A protein surface that puts greasy side chains right beside charged ones poses an awkward problem: a binder has to cover the first kind without stranding the second away from water. Our site, on the ribonuclease VapC from Actinomycetes, was such a surface, with partly hydrophobic helices next to an acidic loop.

The target sequence was: MIVLDASALVDVVADRPAKDAVLAQMEGEHIIAPGHQLAEVSSAVIRLLRADELSAVQARRALADAAALVQEVVPTDHDQLRRAFELRDSIRVLDGLYVALAERHRCRLVTTDGRLARAKPPCDVTFVEVP

We started from this nanobody: QVQLVESGGALVQPGGSLRLSCAASGFTDTSGFARWYRQAPGKEREWVAGMFSPYNFTSYEDSVKGRFTISRDDARNTVYLQMNSLKPEDTAVYYCNVGEDSHYWGQGTQVTVSS

Modelled complex:
């Protein structure tokens, strides 16, 4: 089981340089995410479309694939929000919800976001770097 | 019109094996995505296994990992679930699903694991 950060899922579905390295971390794993992950993915994919880094066809496909690749979306609850609030001094609230989910399930958080990794969240982080 | 027909469910003893089949018709699946779900009485339908051909990866729920194998025969438009080392907790109605945004469900196939 892994928690998959939106940054990592975007890199997979938008064919970014980290795609194959992220897929290697996903292989055979049960993929879970907090309820807002697909909203974050949608925002990122639309930004790539507006920057002409994806075509409209590619963007539509990326959003459909993102929805299909996540096996379990965990609804955000009060305990997760309280935990994200406790972490607010070093971790953005939306990122803190990923951290809270990883803590609850005692599993690693897979990310391509260097800012999140450098914040040294109180969970097991797999930071996937591009060479 | 999309049709999904699950089959191969049976009564089996603990430690036994079954292979489930899912025949899909009435659509062209361009995603290469296939999934198995299960539903025990009084519980929500839960994801069991997924196959994501364009990304060349498969995925399993933790309790079935190493025991179940998802596969697909594109020529027959059929998805399989090989289930080994079956346990009483695997007892459920099993459903398949194909495509990226499928809302179609078949009747399912009953798997019962009992001594």
């Amino acid at each position: 089981m892994i928690v998959l950060d939106a940054s990592a899922l975007v890199d997979v579905v938008a064919d970014r340089p980290a795609k194959d390295a992220v897929l290697a971390q996903m292989e055979g794993e049960h993929i879970i995410a907090p309820g807002h992950q697909l909203a974050e993915v949608s925002s990122a994919v639309i930004r790539l479309l507006r920057a002409d880094e994806l075509s409209a066809v590619q963007a539509r496909r990326a959003l459909a694939d993102a929805a299909a690749l996540v096996q379990e979306v965990v609804p955000t609850d009060h305990d997760q929000l309280r935990r994200a609030f406790e972490l607010r001094d070093s971790i953005r609230v939306l990122d803190g919800l990923y951290v809270a989910l990883a803590e609850r399930h005692r599993c690693r958080l897979v990310t391509t976001d260097g800012r999140l990794a450098r914040a040294k969240p109180p969970c097991d982080v797999t930071f996937v770097e591009v060479p | 019109q999309v049709q999904l027909v699950e089959s191969g469910g049976a009564l089996v003893q603990p430690g036994g094996s079954l292979r489930l089949s899912c025949a899909a018709s009435g659509f062209t699946d361009t995603s290469g995505f296939a999934r198995w779900y299960r539903q025990a009485p009084g519980k929500e339908r839960e994801w069991v296994a997924g196959m994501f051909s364009p990304y060349n990866f498969t995925s399993y729920e933790d309790s079935v990992k190493g025991r179940f194998t998802i596969s697909r025969d594109d020529a027959r438009n059929t998805v399989y679930l090989q289930m080994n080392s079956l346990k009483p907790e695997d007892t459920a109605v099993y459903y398949c699903n194909v495509g990226e945004d499928s809302h179609y469900w078949g009747q399912g196939t009953q798997v019962t694991v009992s001594s």

Every structure and outcome here was computed, and none was measured. Residues are numbered sequentially along each chain, without an antibody numbering scheme.

When S59Y was introduced into the starting design, predicted binding was greatly weakened. The binder's Ser59, in CDR2, had hydrogen-bonded to the backbone of target Glu29. The variant could not be placed reliably, so crowding by the larger ring was only a guess.

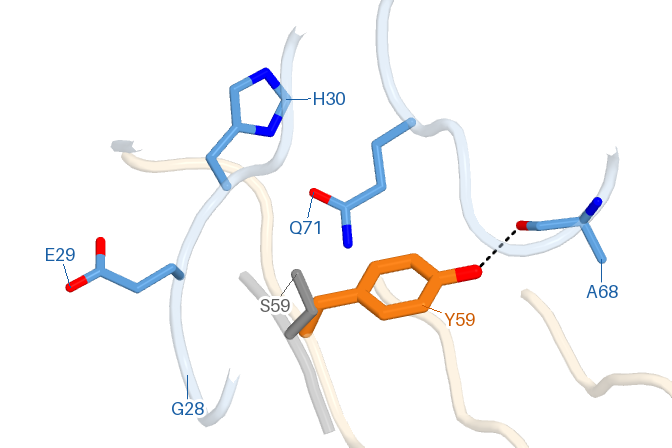
S59Y is shown near target Glu29 and Gln71, with the old side chain gray, the new one orange and target residues blue. Each close-up shows one of several predicted models, with close polar atoms joined by dashes; the description keeps to bonds found in a majority of the models.

The F52N/Y55R variant was predicted to bind far less tightly than the working design. In CDR2, Phe52 had touched target Leu69, while Tyr55 had lain against target Val12, Lys19, Leu23, Asp65 and Leu69 and hydrogen-bonded to Asp65. No dependable complex emerged, perhaps because polar replacements covered this largely hydrophobic patch poorly.

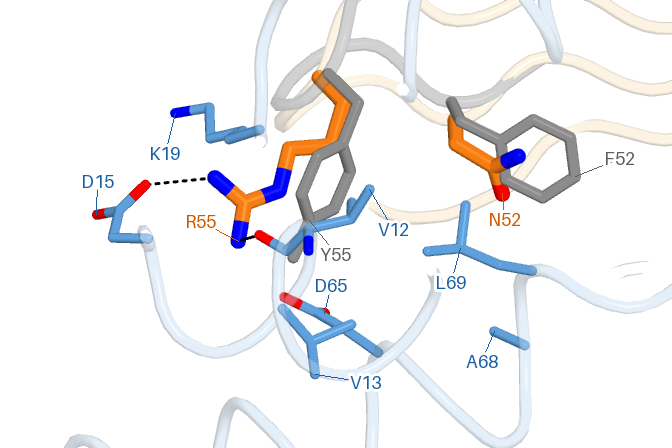
F52N/Y55R is shown with target Val12, Lys19, Asp65 and Leu69.

Once F57H was in the sequence, computed affinity was lower. The binder's Phe57, also in CDR2, had rested against target Met26, Glu27 and Leu69. Histidine kept Met26 and Leu69 but lost Glu27, and its more polar ring probably suited those greasy neighbors less well.

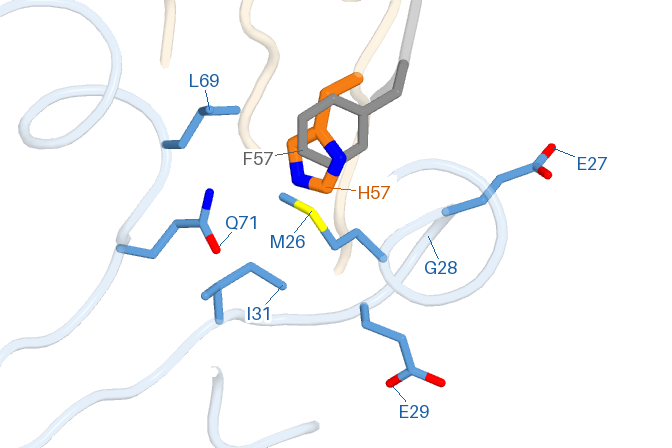
F57H is shown beside target Met26, Glu27 and Leu69.

Next we modeled Y55Q/T58I, which appeared to impair binding severely. It removed the binder's Tyr55 ring and altered Thr58, whose backbone had hydrogen-bonded to that of target Gly28. Isoleucine can make the same backbone bond, so the missing ring was the likelier cause, although the variant's placement was too uncertain to tell.

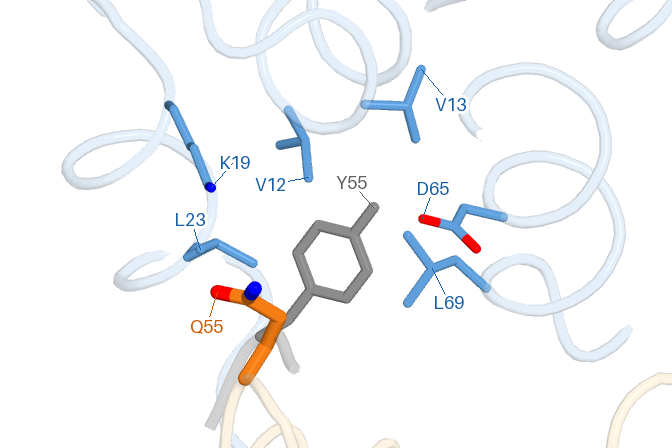
Y55Q is shown near target Leu23 and Asp65, with the variant laid onto the earlier design's pose.

With F33W in place, the prediction was that the nanobody plausibly bound better. In CDR1, Phe33 had touched target Asp65 and Ala68. Tryptophan reached target Leu69 and Gln71 and hydrogen-bonded to the backbone of Ala68, suggesting that a broader ring with its own donor suited this spot. The binder's Trp47 lost contact with target Gln71, while its Tyr60 gained target Gly28. F33W joined the working design.

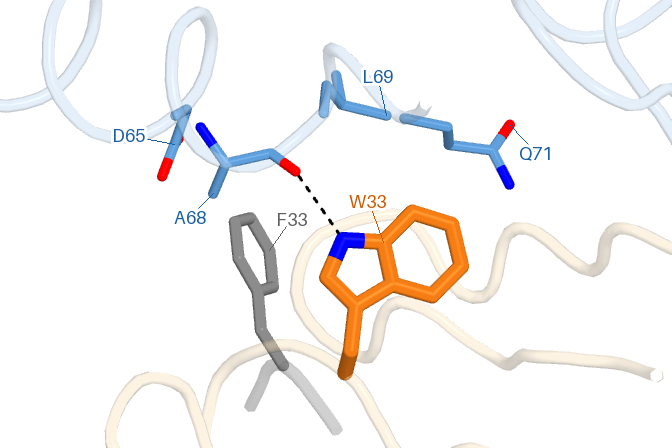
F33W is shown with target Asp65, Ala68, Leu69 and Gln71.

When we introduced F52L/S59D, we saw much looser predicted binding. The binder's Phe52 had covered target Ala68 and Leu69, and its Ser59 had hydrogen-bonded to target Gln71 and the Glu29 backbone. No trustworthy arrangement was found. Losing the ring could have hurt, as could bringing an acid to an acidic loop.

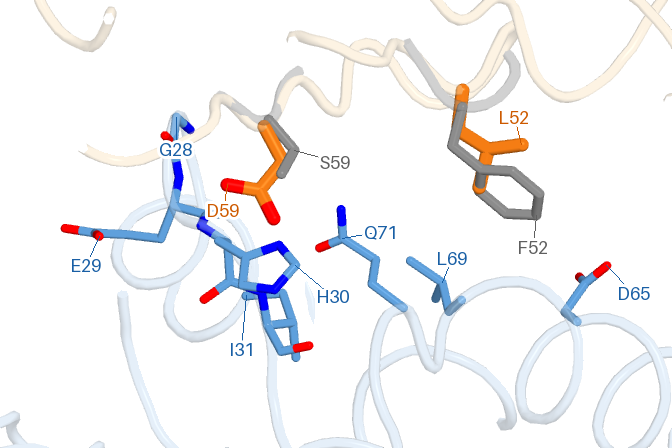
F52L/S59D is shown near target Glu29, Leu69 and Gln71, overlaid on the earlier design's pose.

When F57K/T58N went into the working design, modeled binding was sharply weakened. The binder's Phe57 had contacted target Met26, Glu27, Ile31 and Leu69, and its Thr58 had hydrogen-bonded to Glu27. A lysine charge among mostly hydrophobic neighbors may have been costly, but there was no reliable complex to inspect.

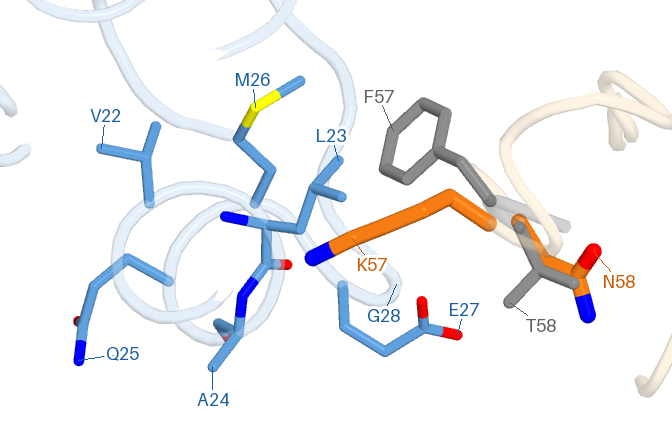
F57K/T58N is shown near target Met26, Glu27 and Gly28, overlaid on the earlier design's pose.

The N56G/F57T variant was computed to bind less tightly. The binder's small Thr57 touched only target Leu23, giving up the broad coverage of phenylalanine. Its neighbor at position 56 merely grazed target Glu27, before and after.

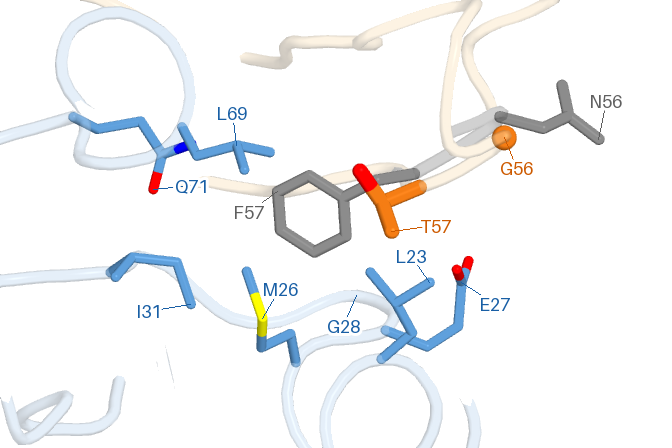
N56G/F57T is shown with target Leu23, Met26, Glu27 and Leu69.

Once N56G alone was in the sequence, expected affinity was also lower, so the previous loss could not simply be blamed on threonine. The faint contact with target Glu27 persisted and explained nothing. Glycine may have made the binder's loop too flexible.

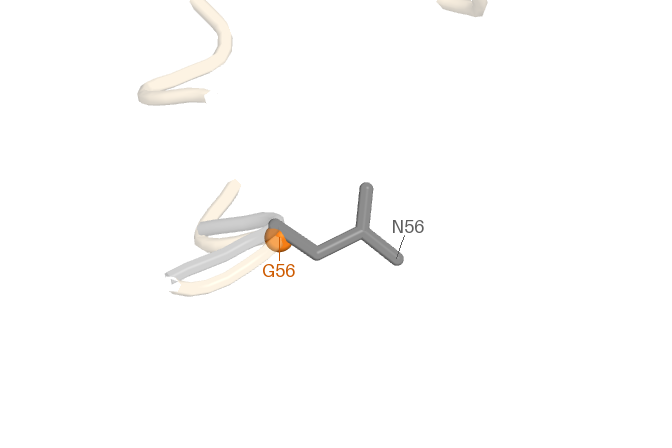
N56G is shown with no target residue close enough to draw.

We then modeled P54R/F57L, and it appeared to enhance binding. In CDR2, Pro54 had made no lasting contact, whereas Arg54 formed a salt bridge with target Asp65 and lay against target Arg61, despite their like charges. The binder's Leu57 kept target Met26 and Glu27 but released Ile31 and Leu69.

Elsewhere, the binder's Arg35 took over from Trp33 in bonding to the target's Ala68 backbone, and its Ser59 lost the bond to target Glu29. The salt bridge was an attractive explanation, but neither change was tried alone. Both were carried forward.

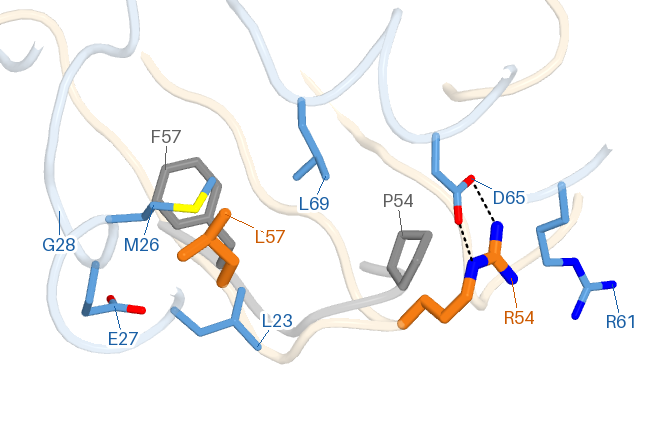
P54R/F57L is shown with target Met26, Glu27, Arg61 and Asp65.

With T58R/S102E in place, better binding was again the plausible prediction. The binder's Arg58 preserved threonine's backbone bonds to target Glu27 and Gly28, while its side chain lay along Glu27 and exchanged a hydrogen bond for a salt bridge. Position 102, in CDR3, had no consistent contact as either residue. That pointed toward arginine without isolating it, and both changes entered the working design.

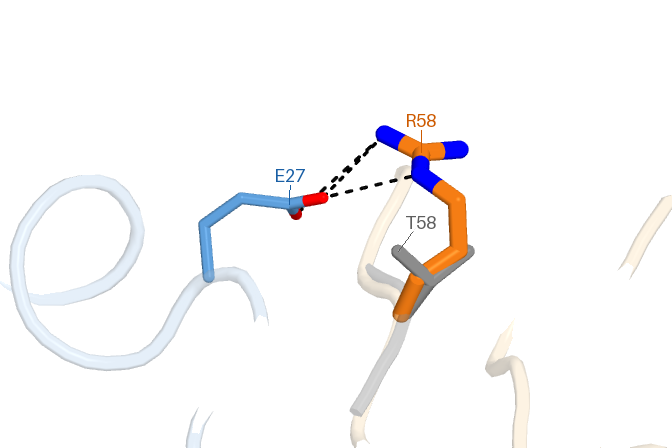
T58R is shown beside target Glu27.

When we introduced Y55F/R58T, we saw far looser computed binding. The binder's Phe55 kept tyrosine's neighbors but lacked the hydroxyl for bonding to target Asp65, and its Thr58 gave up the salt bridge to target Glu27. The bond from binder Arg35 to target Ala68 also disappeared. These polar links seemed to matter, though their shares could not be separated.

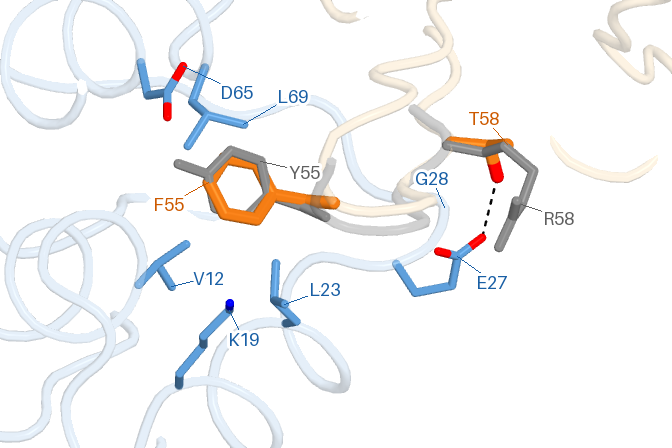
Y55F/R58T is shown with target Leu23, Glu27 and Asp65.

When F52S/L57Y was introduced, predicted binding was greatly weakened. The binder's Phe52 had covered target Asp65, Ala68 and Leu69, and serine held none of them. Its Tyr57 lost target Leu23 but reached Leu69 and hydrogen-bonded to Gln71. Either those gains failed to repay the missing ring, or tyrosine was itself a poor fit.

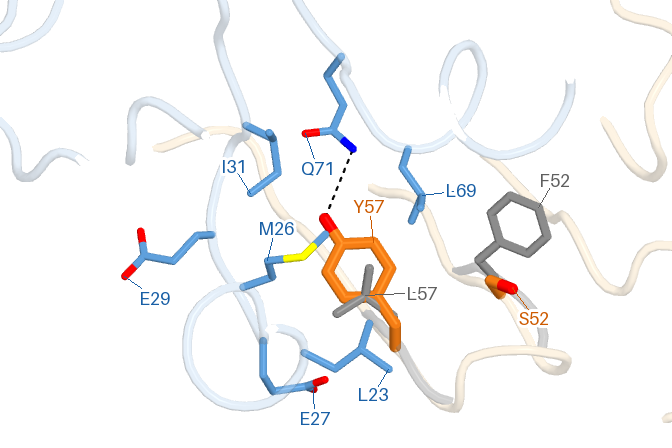
F52S/L57Y is shown with target Met26, Leu69 and Gln71.

The Y55R variant was predicted to bind far less tightly than the working design. Arginine made salt bridges with target Asp15 and Asp65 and a hydrogen bond to the Val13 backbone. Yet it abandoned tyrosine's hydrophobic contacts and brought positive charge near target Lys19. Here, new salt bridges apparently could not replace a well-seated ring.

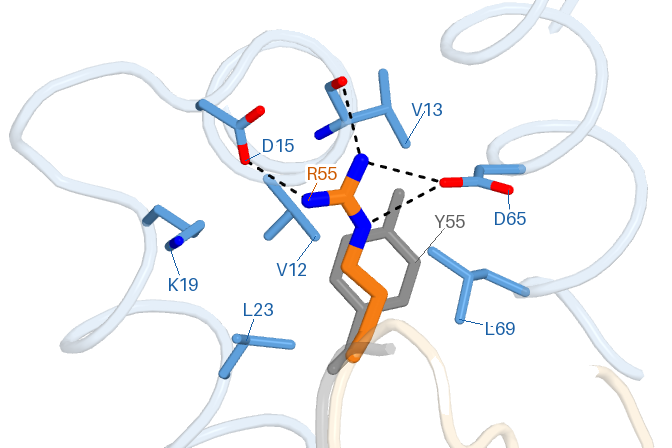
Y55R is shown with target Val13, Asp15, Lys19 and Asp65.

Once R58Y/S59K was in the sequence, modeled affinity was much lower. The binder's Tyr58 only brushed target Glu27, losing both the salt bridge and the backbone bonds to that loop. Its Lys59 still bonded to target Gln71, but framework Trp47 came away from target His30 and Gln71. Together, the changes seemed to unseat this edge of the interface.

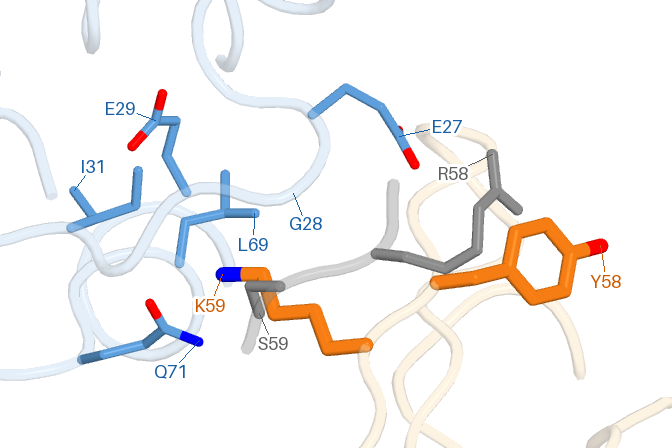
R58Y/S59K is shown with target Glu27, Gly28 and Gln71.

We modeled Y55L, and it appeared to impair binding. Leucine retained target Leu23 and Leu69 but lost Val12, Lys19 and Asp65, including the hydrogen bond. Hydrophobic character alone seemed to do only part of tyrosine's job.

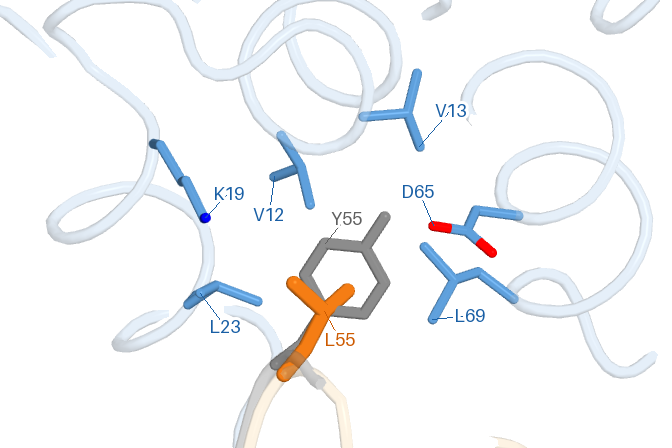
Y55L is shown with target Val12, Lys19, Leu23, Asp65 and Leu69.

The best design overall therefore carried F33W/P54R/F57L/T58R/S102E. It was predicted to bind far better than the start, with a confidently modeled interface.

Its sequence was: QVQLVESGGALVQPGGSLRLSCAASGFTDTSGWARWYRQAPGKEREWVAGMFSRYNLRSYEDSVKGRFTISRDDARNTVYLQMNSLKPEDTAVYYCNVGEDEHYWGQGTQVTVSS

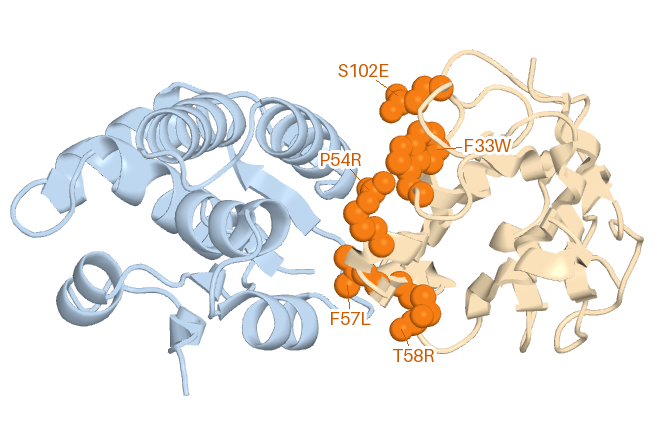
The whole final complex is shown with the target pale blue, the binder pale orange and the side chains that differ from the start as orange spheres.

So what did this target want? The predictions favored a binder whose CDR2 covered the hydrophobic patch, with Phe52 over target Ala68 and Leu69, Tyr55 offering both a ring and a hydroxyl for target Asp65, and a nonpolar side chain at position 57. Around that core, they favored designs with arginines at binder positions 54 and 58, facing target Asp65 and Glu27, and with backbone pairing to target Gly28 intact. Tryptophan helped at binder position 33, while framework Trp47, Asp62 and Lys65 engaged the target's loops.

The predictions argued against replacing the binder's Tyr55 or putting glycine at 56, histidine at 57 or tyrosine at 59. Less certainly, because those changes came in pairs, they disfavored losing Phe52 or placing a charge at 57 or 59. Overall, they favored adding complementary charges at the rim while keeping the greasy center covered.